Sequence changes in a minibinder against PhoB

The target was the phosphate regulon transcriptional regulatory protein PhoB from Candidatus Woesebacteria.

Target sequence, possibly a single domain of the protein: MEEDKKKTVLVIEDEIVLRDLIVEKLEETSVETIVASTAQEGELKIKEQHPSLILLDIMLPGGMNGFDLLEQLKRDPILKSIPVIVLTNLSTEHKTATEIGAIDYIVKSNISLDEVALKVKNHLQ

Starting binder sequence: QPPEYEFPGPLELVREGDRFVFKLNGLRATVEEFERVMLRYLRRELGYSDEEAREIYEEIEERAFRRYLRRRRQ

This is the structural model for those sequences.
Amino acid sequence: MEEDKKKTVLVIEDEIVLRDLIVEKLEETSVETIVASTAQEGELKIKEQHPSLILLDIMLPGGMNGFDLLEQLKRDPILKSIPVIVLTNLSTEHKTATEIGAIDYIVKSNISLDEVALKVKNHLQ
Amino acid sequence: QPPEYEFPGPLELVREGDRFVFKLNGLRATVEEFERVMLRYLRRELGYSDEEAREIYEEIEERAFRRYLRRRRQ
Repeated sequence: MEEDKKKTVLVIEDEIVLRDLIVEKLEETSVETIVASTAQEGELKIKEQHPSLILLDIMLPGGMNGFDLLEQLKRDPILKSIPVIVLTNLSTEHKTATEIGAIDYIVKSNISLDEVALKVKNHLQ
Repeated sequence: QPPEYEFPGPLELVREGDRFVFKLNGLRATVEEFERVMLRYLRRELGYSDEEAREIYEEIEERAFRRYLRRRRQ
């Protein structure tokens, strides 16, 4: 099915103001965004909308954390091709995320909004 | 009296060079970026008037600045 949108980034982050900051910065670069506050909501939107890239926080509320979602995505023969960038406060889980299949692992304390947007843009081409 | 808003993660005001920035769960944003998004959230998502949103934002900023000053004294 031909989609009407060019590039869509799904931002999965439960803190709304932080998520909106990220969304605003990304949309300055002509990227369209969709959002989710939980891994379960994110999973649904991935299946429905097939985003071009996922920006994923690991520490999400509820019973399903971001690693659970990442594993599910990378086991799916269709969805595994969607690049996932992890953006999180956890400084020590980069090896785990990379082994599951994340293409990048970003610690929030090491980066600005401009730098997040640049990394996303580079992976969208 | 406006309802109290609590930012669900750490919010810090820090000095970087000759300016202040906010750190939201560690992620750096300029004061201008944070102010714009916070005011929009307060008005559009929480339904505050322009005046109420400004008062709430200014209290958020003031509390963050007081925490900054306390850190420097300790």

All structures and binding effects described here were predicted by computation, and none was measured.

The first step changed G to H at binder position 26, and the variant ranked far lower than the starting sequence. The loop glycine had only grazed target N89, K108 and S109. Histidine rested against S109, while binder F7 lost target V17 and binder Y5 took up that contact. Adding a side chain here appeared to disturb the fit well beyond the loop.

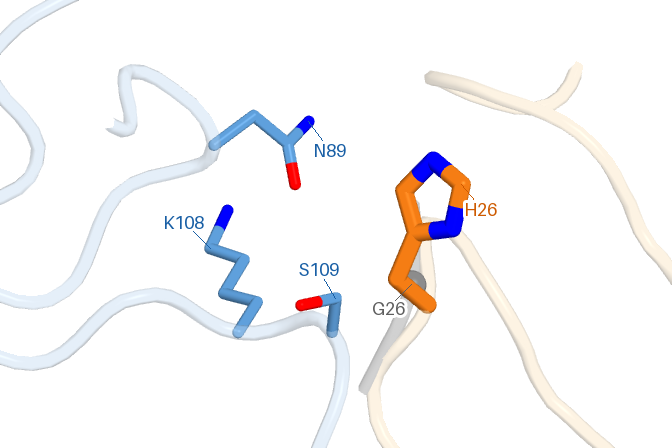
G to H at position 26, with the old side chain in gray, the new one in orange, and target N89, K108 and S109 in blue. Throughout, dashed lines are the polar contacts of just the one model drawn; the discussion ignores those that don't recur across predictions.

Step 2 combined L to F at position 27, F to L at position 34 and R to T at position 36. Predicted affinity fell steeply. In the parent sequence, binder L27 lay against target L18, I22, I111, S112 and L113, binder F34 touched target V17, and binder R36 formed a salt bridge with target E24. The variant could not be placed reliably, and no single change could be blamed.

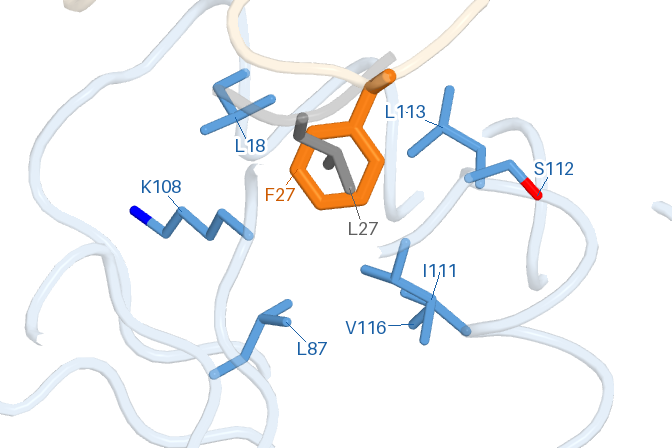
L to F at position 27, with target L18, L87, I111 and L113.

Step 3 changed E to L at position 33, F to I at position 34 and V to Y at position 37, and greatly underperformed in silico. Along the binder's first helix, position 33 traded a salt bridge with target K25 for packing against L21 and E24, and position 34 moved from target V17 to L21. The tyrosine added a hydrogen bond to target D20, but binder M38 and Y41 lost target V17 and I16, respectively. Together the changes may have reseated the helix unfavorably.

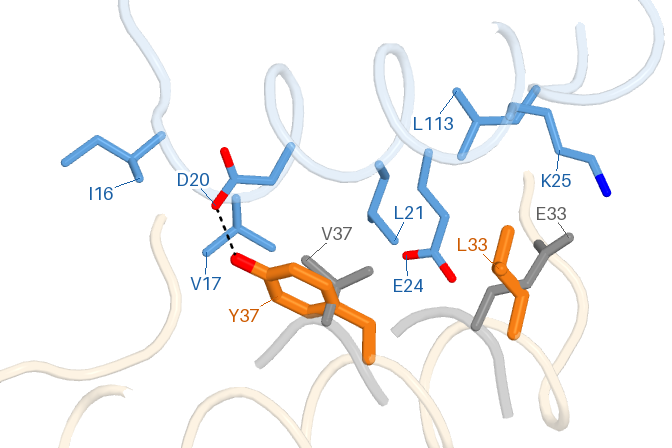
V to Y at position 37 and E to L at position 33, with target V17, D20, L21, E24 and K25.

With G to W at position 26, step 4 ranked far below the parent sequence. Glycine's light contact with the target gave way to a complex with no dependable arrangement. The large indole ring may simply have had no room.

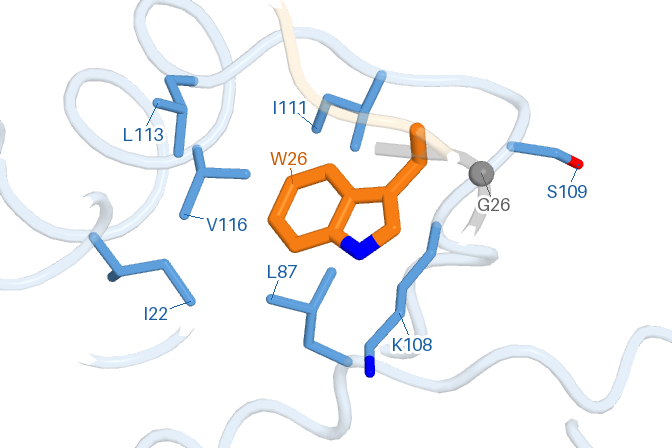
G to W at position 26, with target K108, S109, I111 and L113.

Step 5 tried G to V at position 26, and predicted affinity again fell sharply. Although valine is much smaller than tryptophan, the binder's placement was uncertain here too. This suggested that the loop needed either the clearance of glycine or the unusual backbone angles it allows.

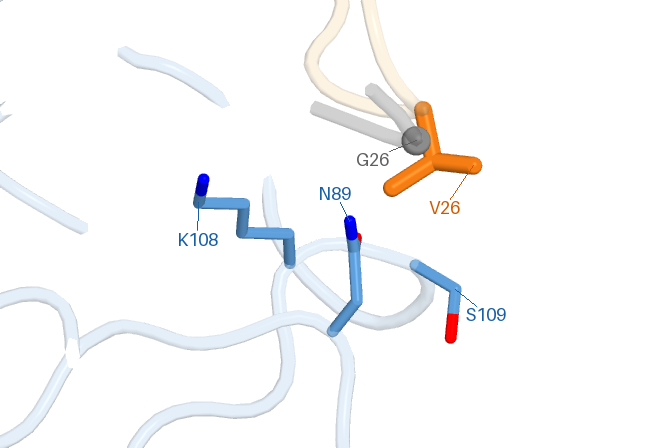
G to V at position 26, beside target N89, K108 and S109.

Step 6 brought together G to Y at position 26, F to I at position 34 and Y to L at position 41, and ranked much lower. Binder F34 and Y41 had both covered target V17, with Y41 also reaching I16, but the variant gave no trustworthy structure to compare. Losing the glycine could have been enough, though this step did not separate the changes.

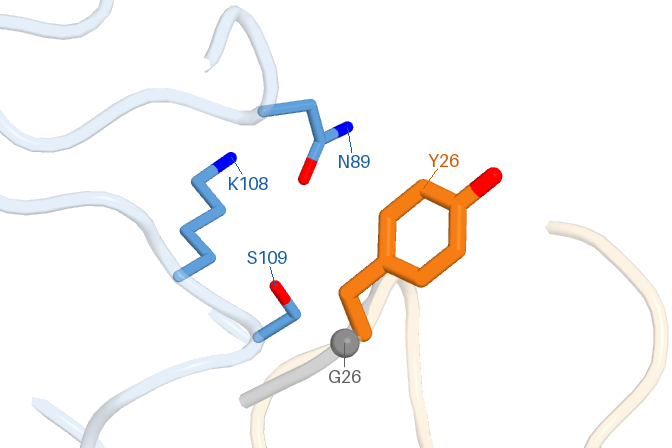
G to Y at position 26, beside target N89, K108 and S109.

In step 7, F to Y at position 7 outperformed the starting sequence in silico. The aromatic ring in this binder loop stayed on target V17, and the added hydroxyl formed a hydrogen bond with target E15. Binder N25 also gained a hydrogen bond to target N89. The benefit plausibly came from adding a polar contact while preserving the ring's packing. This variant became the parent sequence.

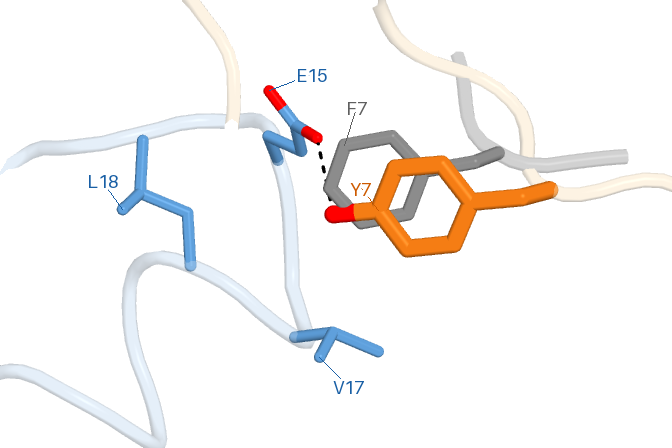
F to Y at position 7, with target E15, V17 and L18.

Step 8 changed Y to L at position 41 alone, and predicted affinity fell far below that of the new parent sequence. Tyrosine had reached from the binder's first helix to lie against target I16 and V17, which leucine hardly brushed. Hydrophobic character was apparently insufficient without the ring's length and breadth.

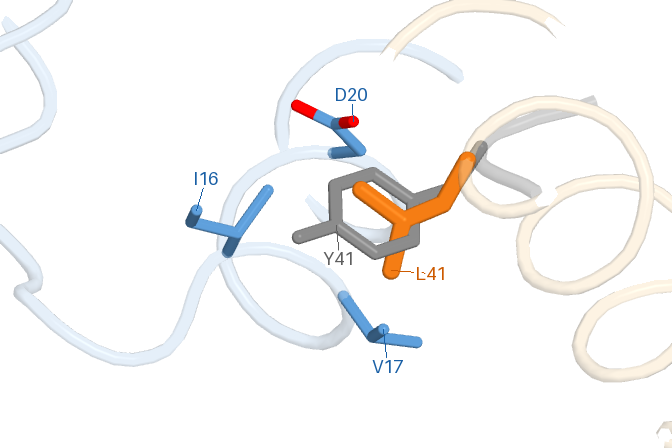
Y to L at position 41, with target I16, V17 and D20.

Step 9 isolated L to F at position 27, which underperformed in silico by a wide margin. Phenylalanine kept leucine's contacts with target L18, L87, K108, I111 and L113 and also reached V116. However, neighboring binder R28 lost its backbone hydrogen bonds to target I111 and L113. The larger ring probably pushed the binder's third strand away from the target backbone, at a cost that extra packing could not repay.

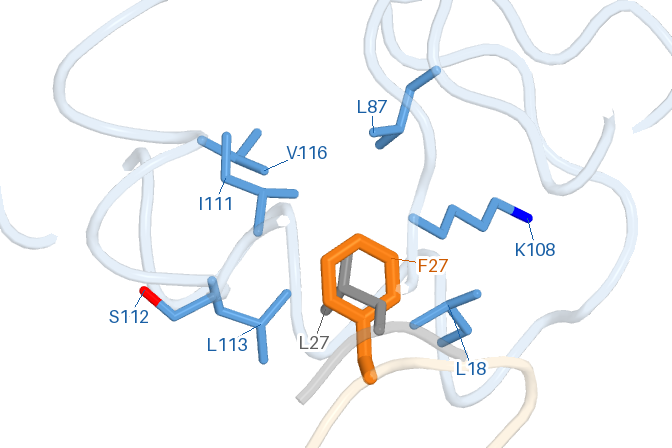
L to F at position 27, with target L18, I111, L113 and V116.

For E to Y at position 33, in step 10, the ranking was far lower. Glutamate had paired with target K25, despite lying near the like-charged D114. Tyrosine made hydrogen bonds to the backbone of target L21 and K25 and packed against both, as well as E24 and L113, while binder A29 lost target L21. The charge pair seemed to be worth more than these contacts, although the added bulk could also have been responsible.

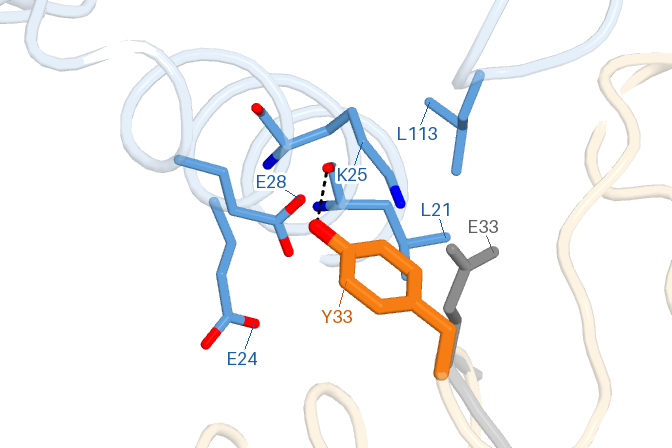
E to Y at position 33, with target L21, E24, K25 and L113.

Step 11 changed N to K at position 25, with a large fall in predicted affinity. The loop asparagine had been hydrogen bonded to target N89. Lysine instead formed salt bridges with target E13, D14 and D57, while approaching the positive K108. These attractive-looking pairs did not explain the result. Losing the N89 bonds, or stripping water from a charge so near K108, may have outweighed them.

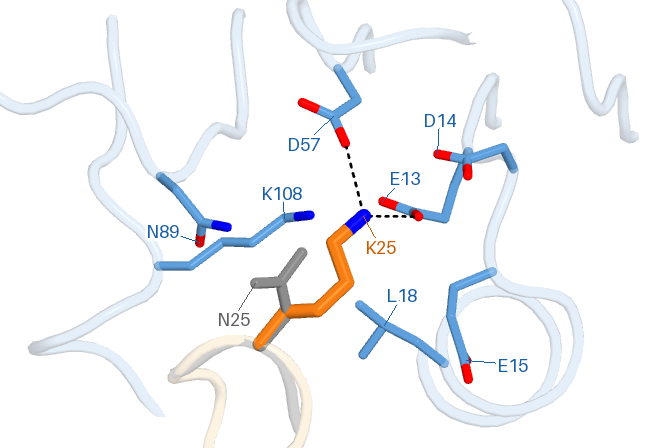
N to K at position 25, with target E13, D14, D57, N89 and K108.

L to Y at position 27 came in step 12 and ranked much lower than the parent sequence. Leucine had occupied a largely nonpolar site lined by target L18, L87, I111 and L113, whereas the tyrosine variant found no convincing binding position. As with phenylalanine, the ring was probably too large, and its hydroxyl may have been hard to bury.

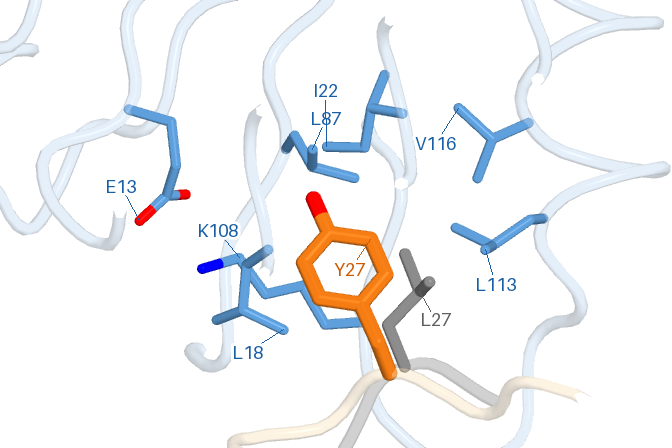
L to Y at position 27, with target L18, I22, L87 and L113.

Step 13 changed N to E at position 25, R to L at position 28 and A to V at position 29. It ranked about level with the parent sequence and was not kept. Binder E25 exchanged the bonds to target N89 for a salt bridge with K108, close to the acidic E13 and D57. Binder L28 gave up arginine's salt bridge with target E115 but retained the backbone bonds to I111 and L113, and valine, like alanine, touched target L21 and L113. The preserved backbone pairing may explain the tolerance.

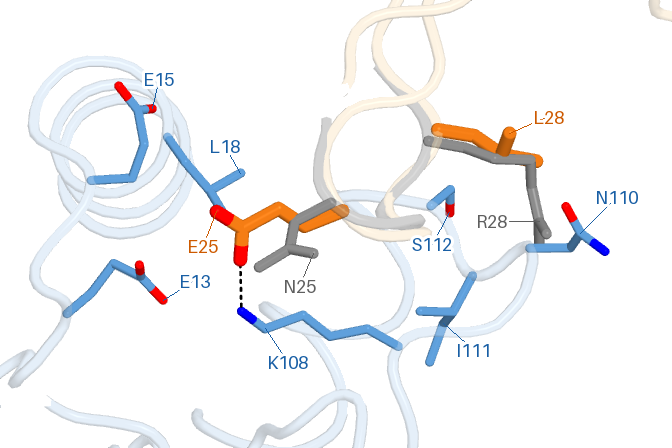
R to L at position 28 and N to E at position 25, with target E13, K108, N110, I111 and S112.

In step 14, Y to E at position 41 strongly underperformed in silico. Glutamate still touched target V17, but lost I16 and brought a negative charge near D20. Repulsion may have contributed, though the shared lesson with leucine seemed to be that this nonpolar patch needed fuller cover.

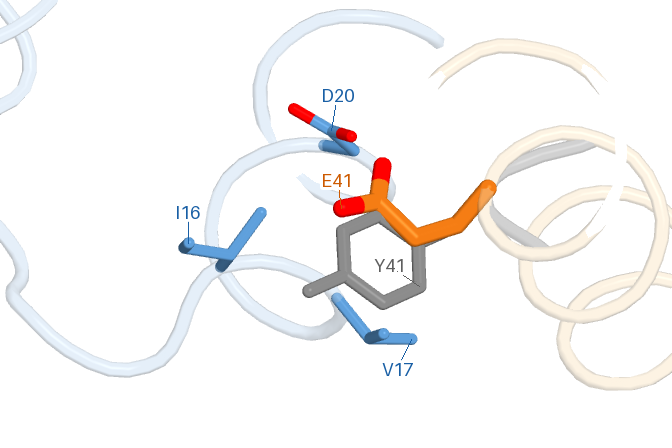
Y to E at position 41, with target I16, V17 and D20.

Step 15 combined L to E at position 24, R to N at position 28 and E to I at position 33, and predicted affinity fell a long way. No reliable complex emerged. The changes put a charge where leucine had met the nonpolar target V17, L18 and L21, and removed the partners of target E115 and K25. Their separate costs remained unknown.

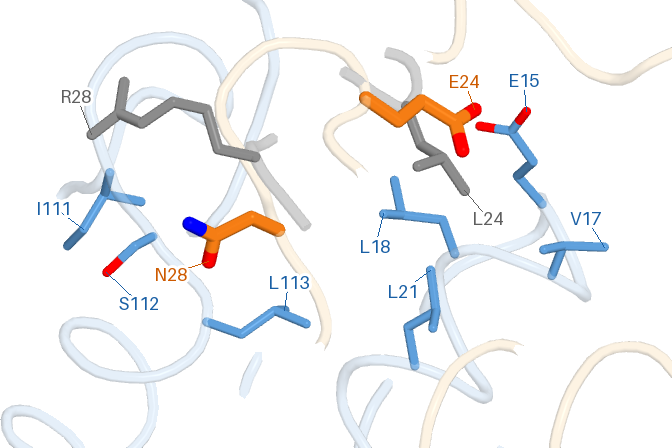
R to N at position 28 and L to E at position 24, with target V17, L18, L21, I111 and L113.

With L to V at position 24, in step 16, predicted affinity rose. The shorter side chain on the binder's second strand kept target L18 and L21 and let go of V17. Nearby, binder L27 shifted from target L87 and K108 toward I22 and S112. Valine's preference for strands, or an easier fit, may have helped, but the contacts gave no clear reason. The change joined Y7 in the parent sequence.

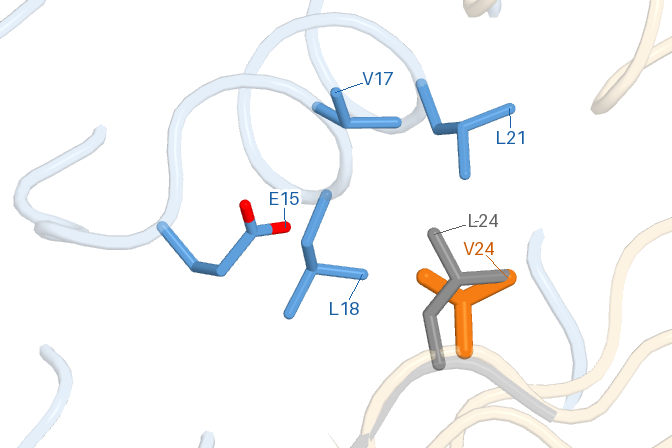
L to V at position 24, with target V17, L18 and L21.

Step 17 changed N to E at position 25, R to L at position 28 and E to N at position 45, leaving predicted affinity about the same. Binder E25 lost target N89 and sat near the like-charged E15, binder L28 preserved the backbone pairing, and binder N45 only skimmed target I16. New hydrogen bonds from binder K23 and G26 to target N110 perhaps offset packing lost by binder L27. The parent sequence was retained.

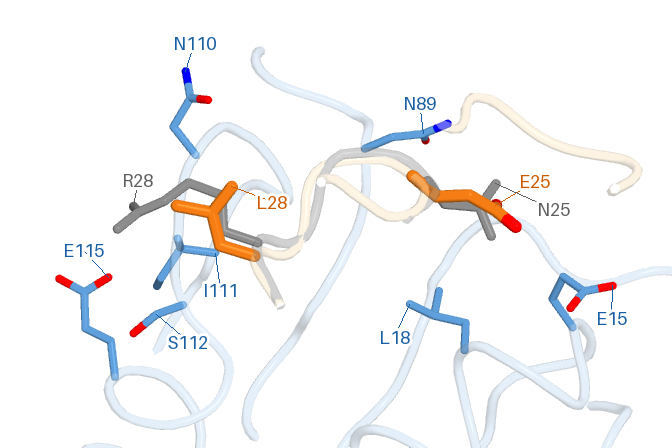
R to L at position 28 and N to E at position 25, with target E15, N89, N110, I111 and E115.

Step 18 changed A to V at position 29, L to E at position 46 and R to A at position 73, and ranked higher. On the third strand, valine kept target L113 but lost L21, while binder R28 regained its salt bridge with target E115 and binder N25 added a hydrogen bond to target N89. Helical positions 46 and 73 had no lasting contact with the target before or after. The gain may have been indirect and could not be assigned to one change. All three were carried forward.

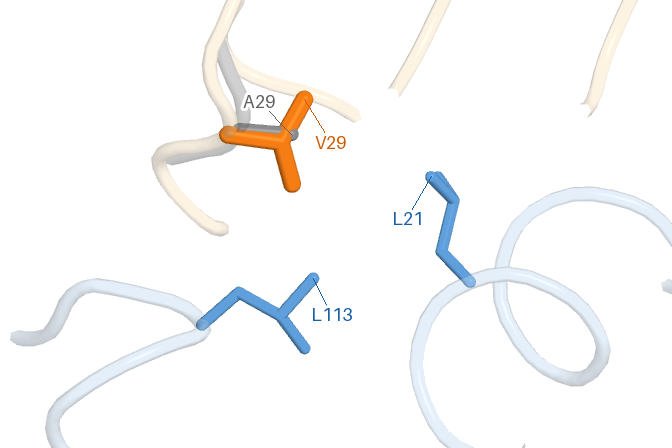
A to V at position 29, with target L21 and L113.

Step 19 tested N to E at position 25 alone, which ranked on a par with the parent sequence and was not adopted. Hydrogen bonds to target E15 and N89 gave way to packing against E15 and L18 and a salt bridge with K108. Repulsion from target E13, E15 and D57, along with the lost bonds, plausibly cancelled those gains.

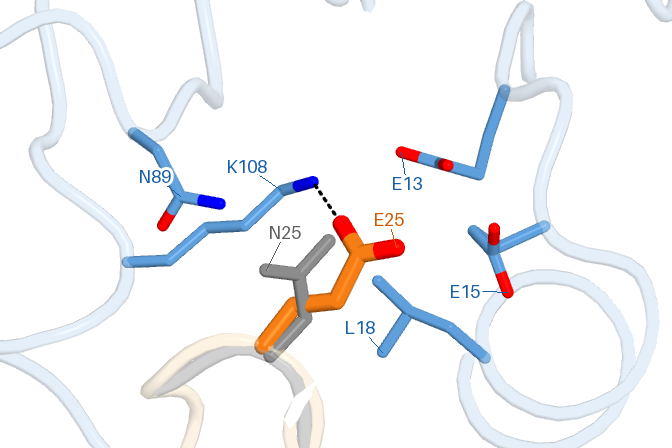
N to E at position 25, with target E13, E15, L18, N89 and K108.

The best design came from step 18 and differed from the start by carrying Y7, V24, V29, E46 and A73. It ranked far higher than the starting sequence, and its interface was predicted with confidence.

Final binder sequence: QPPEYEYPGPLELVREGDRFVFKVNGLRVTVEEFERVMLRYLRREEGYSDEEAREIYEEIEERAFRRYLRRRAQ

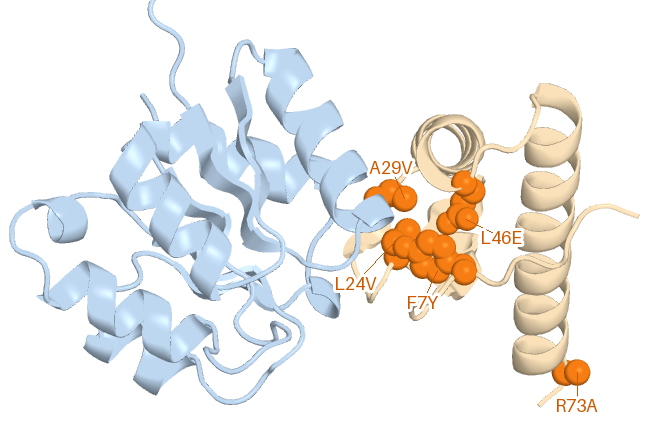
The whole final complex, with the target in pale blue, the binder in pale orange and side chains that differ from the start as orange spheres.

Overall, the predictions favored a binder that covered target I16, V17, L18 and L21 with nonpolar surface. Tyrosine suited binder positions 7 and 41, and compact valine suited position 24, with binder F34, V37 and M38 completing the cover. On the third strand, they favored leucine at position 27, a small nonpolar residue at position 29, and backbone hydrogen bonds from position 28 to target I111 and L113, which both arginine and leucine supported. The best design also kept glutamate at position 33 opposite target K25, and arginines at positions 36 and 40 opposite target E24, though neither arginine was tested alone. In the loop, position 25 accepted asparagine or glutamate, and glycine at position 26 outranked every replacement tried. The predictions argued against lysine at position 25, a side chain at position 26, aromatic rings at position 27, loss of the acid at position 33, and leucine or glutamate at position 41.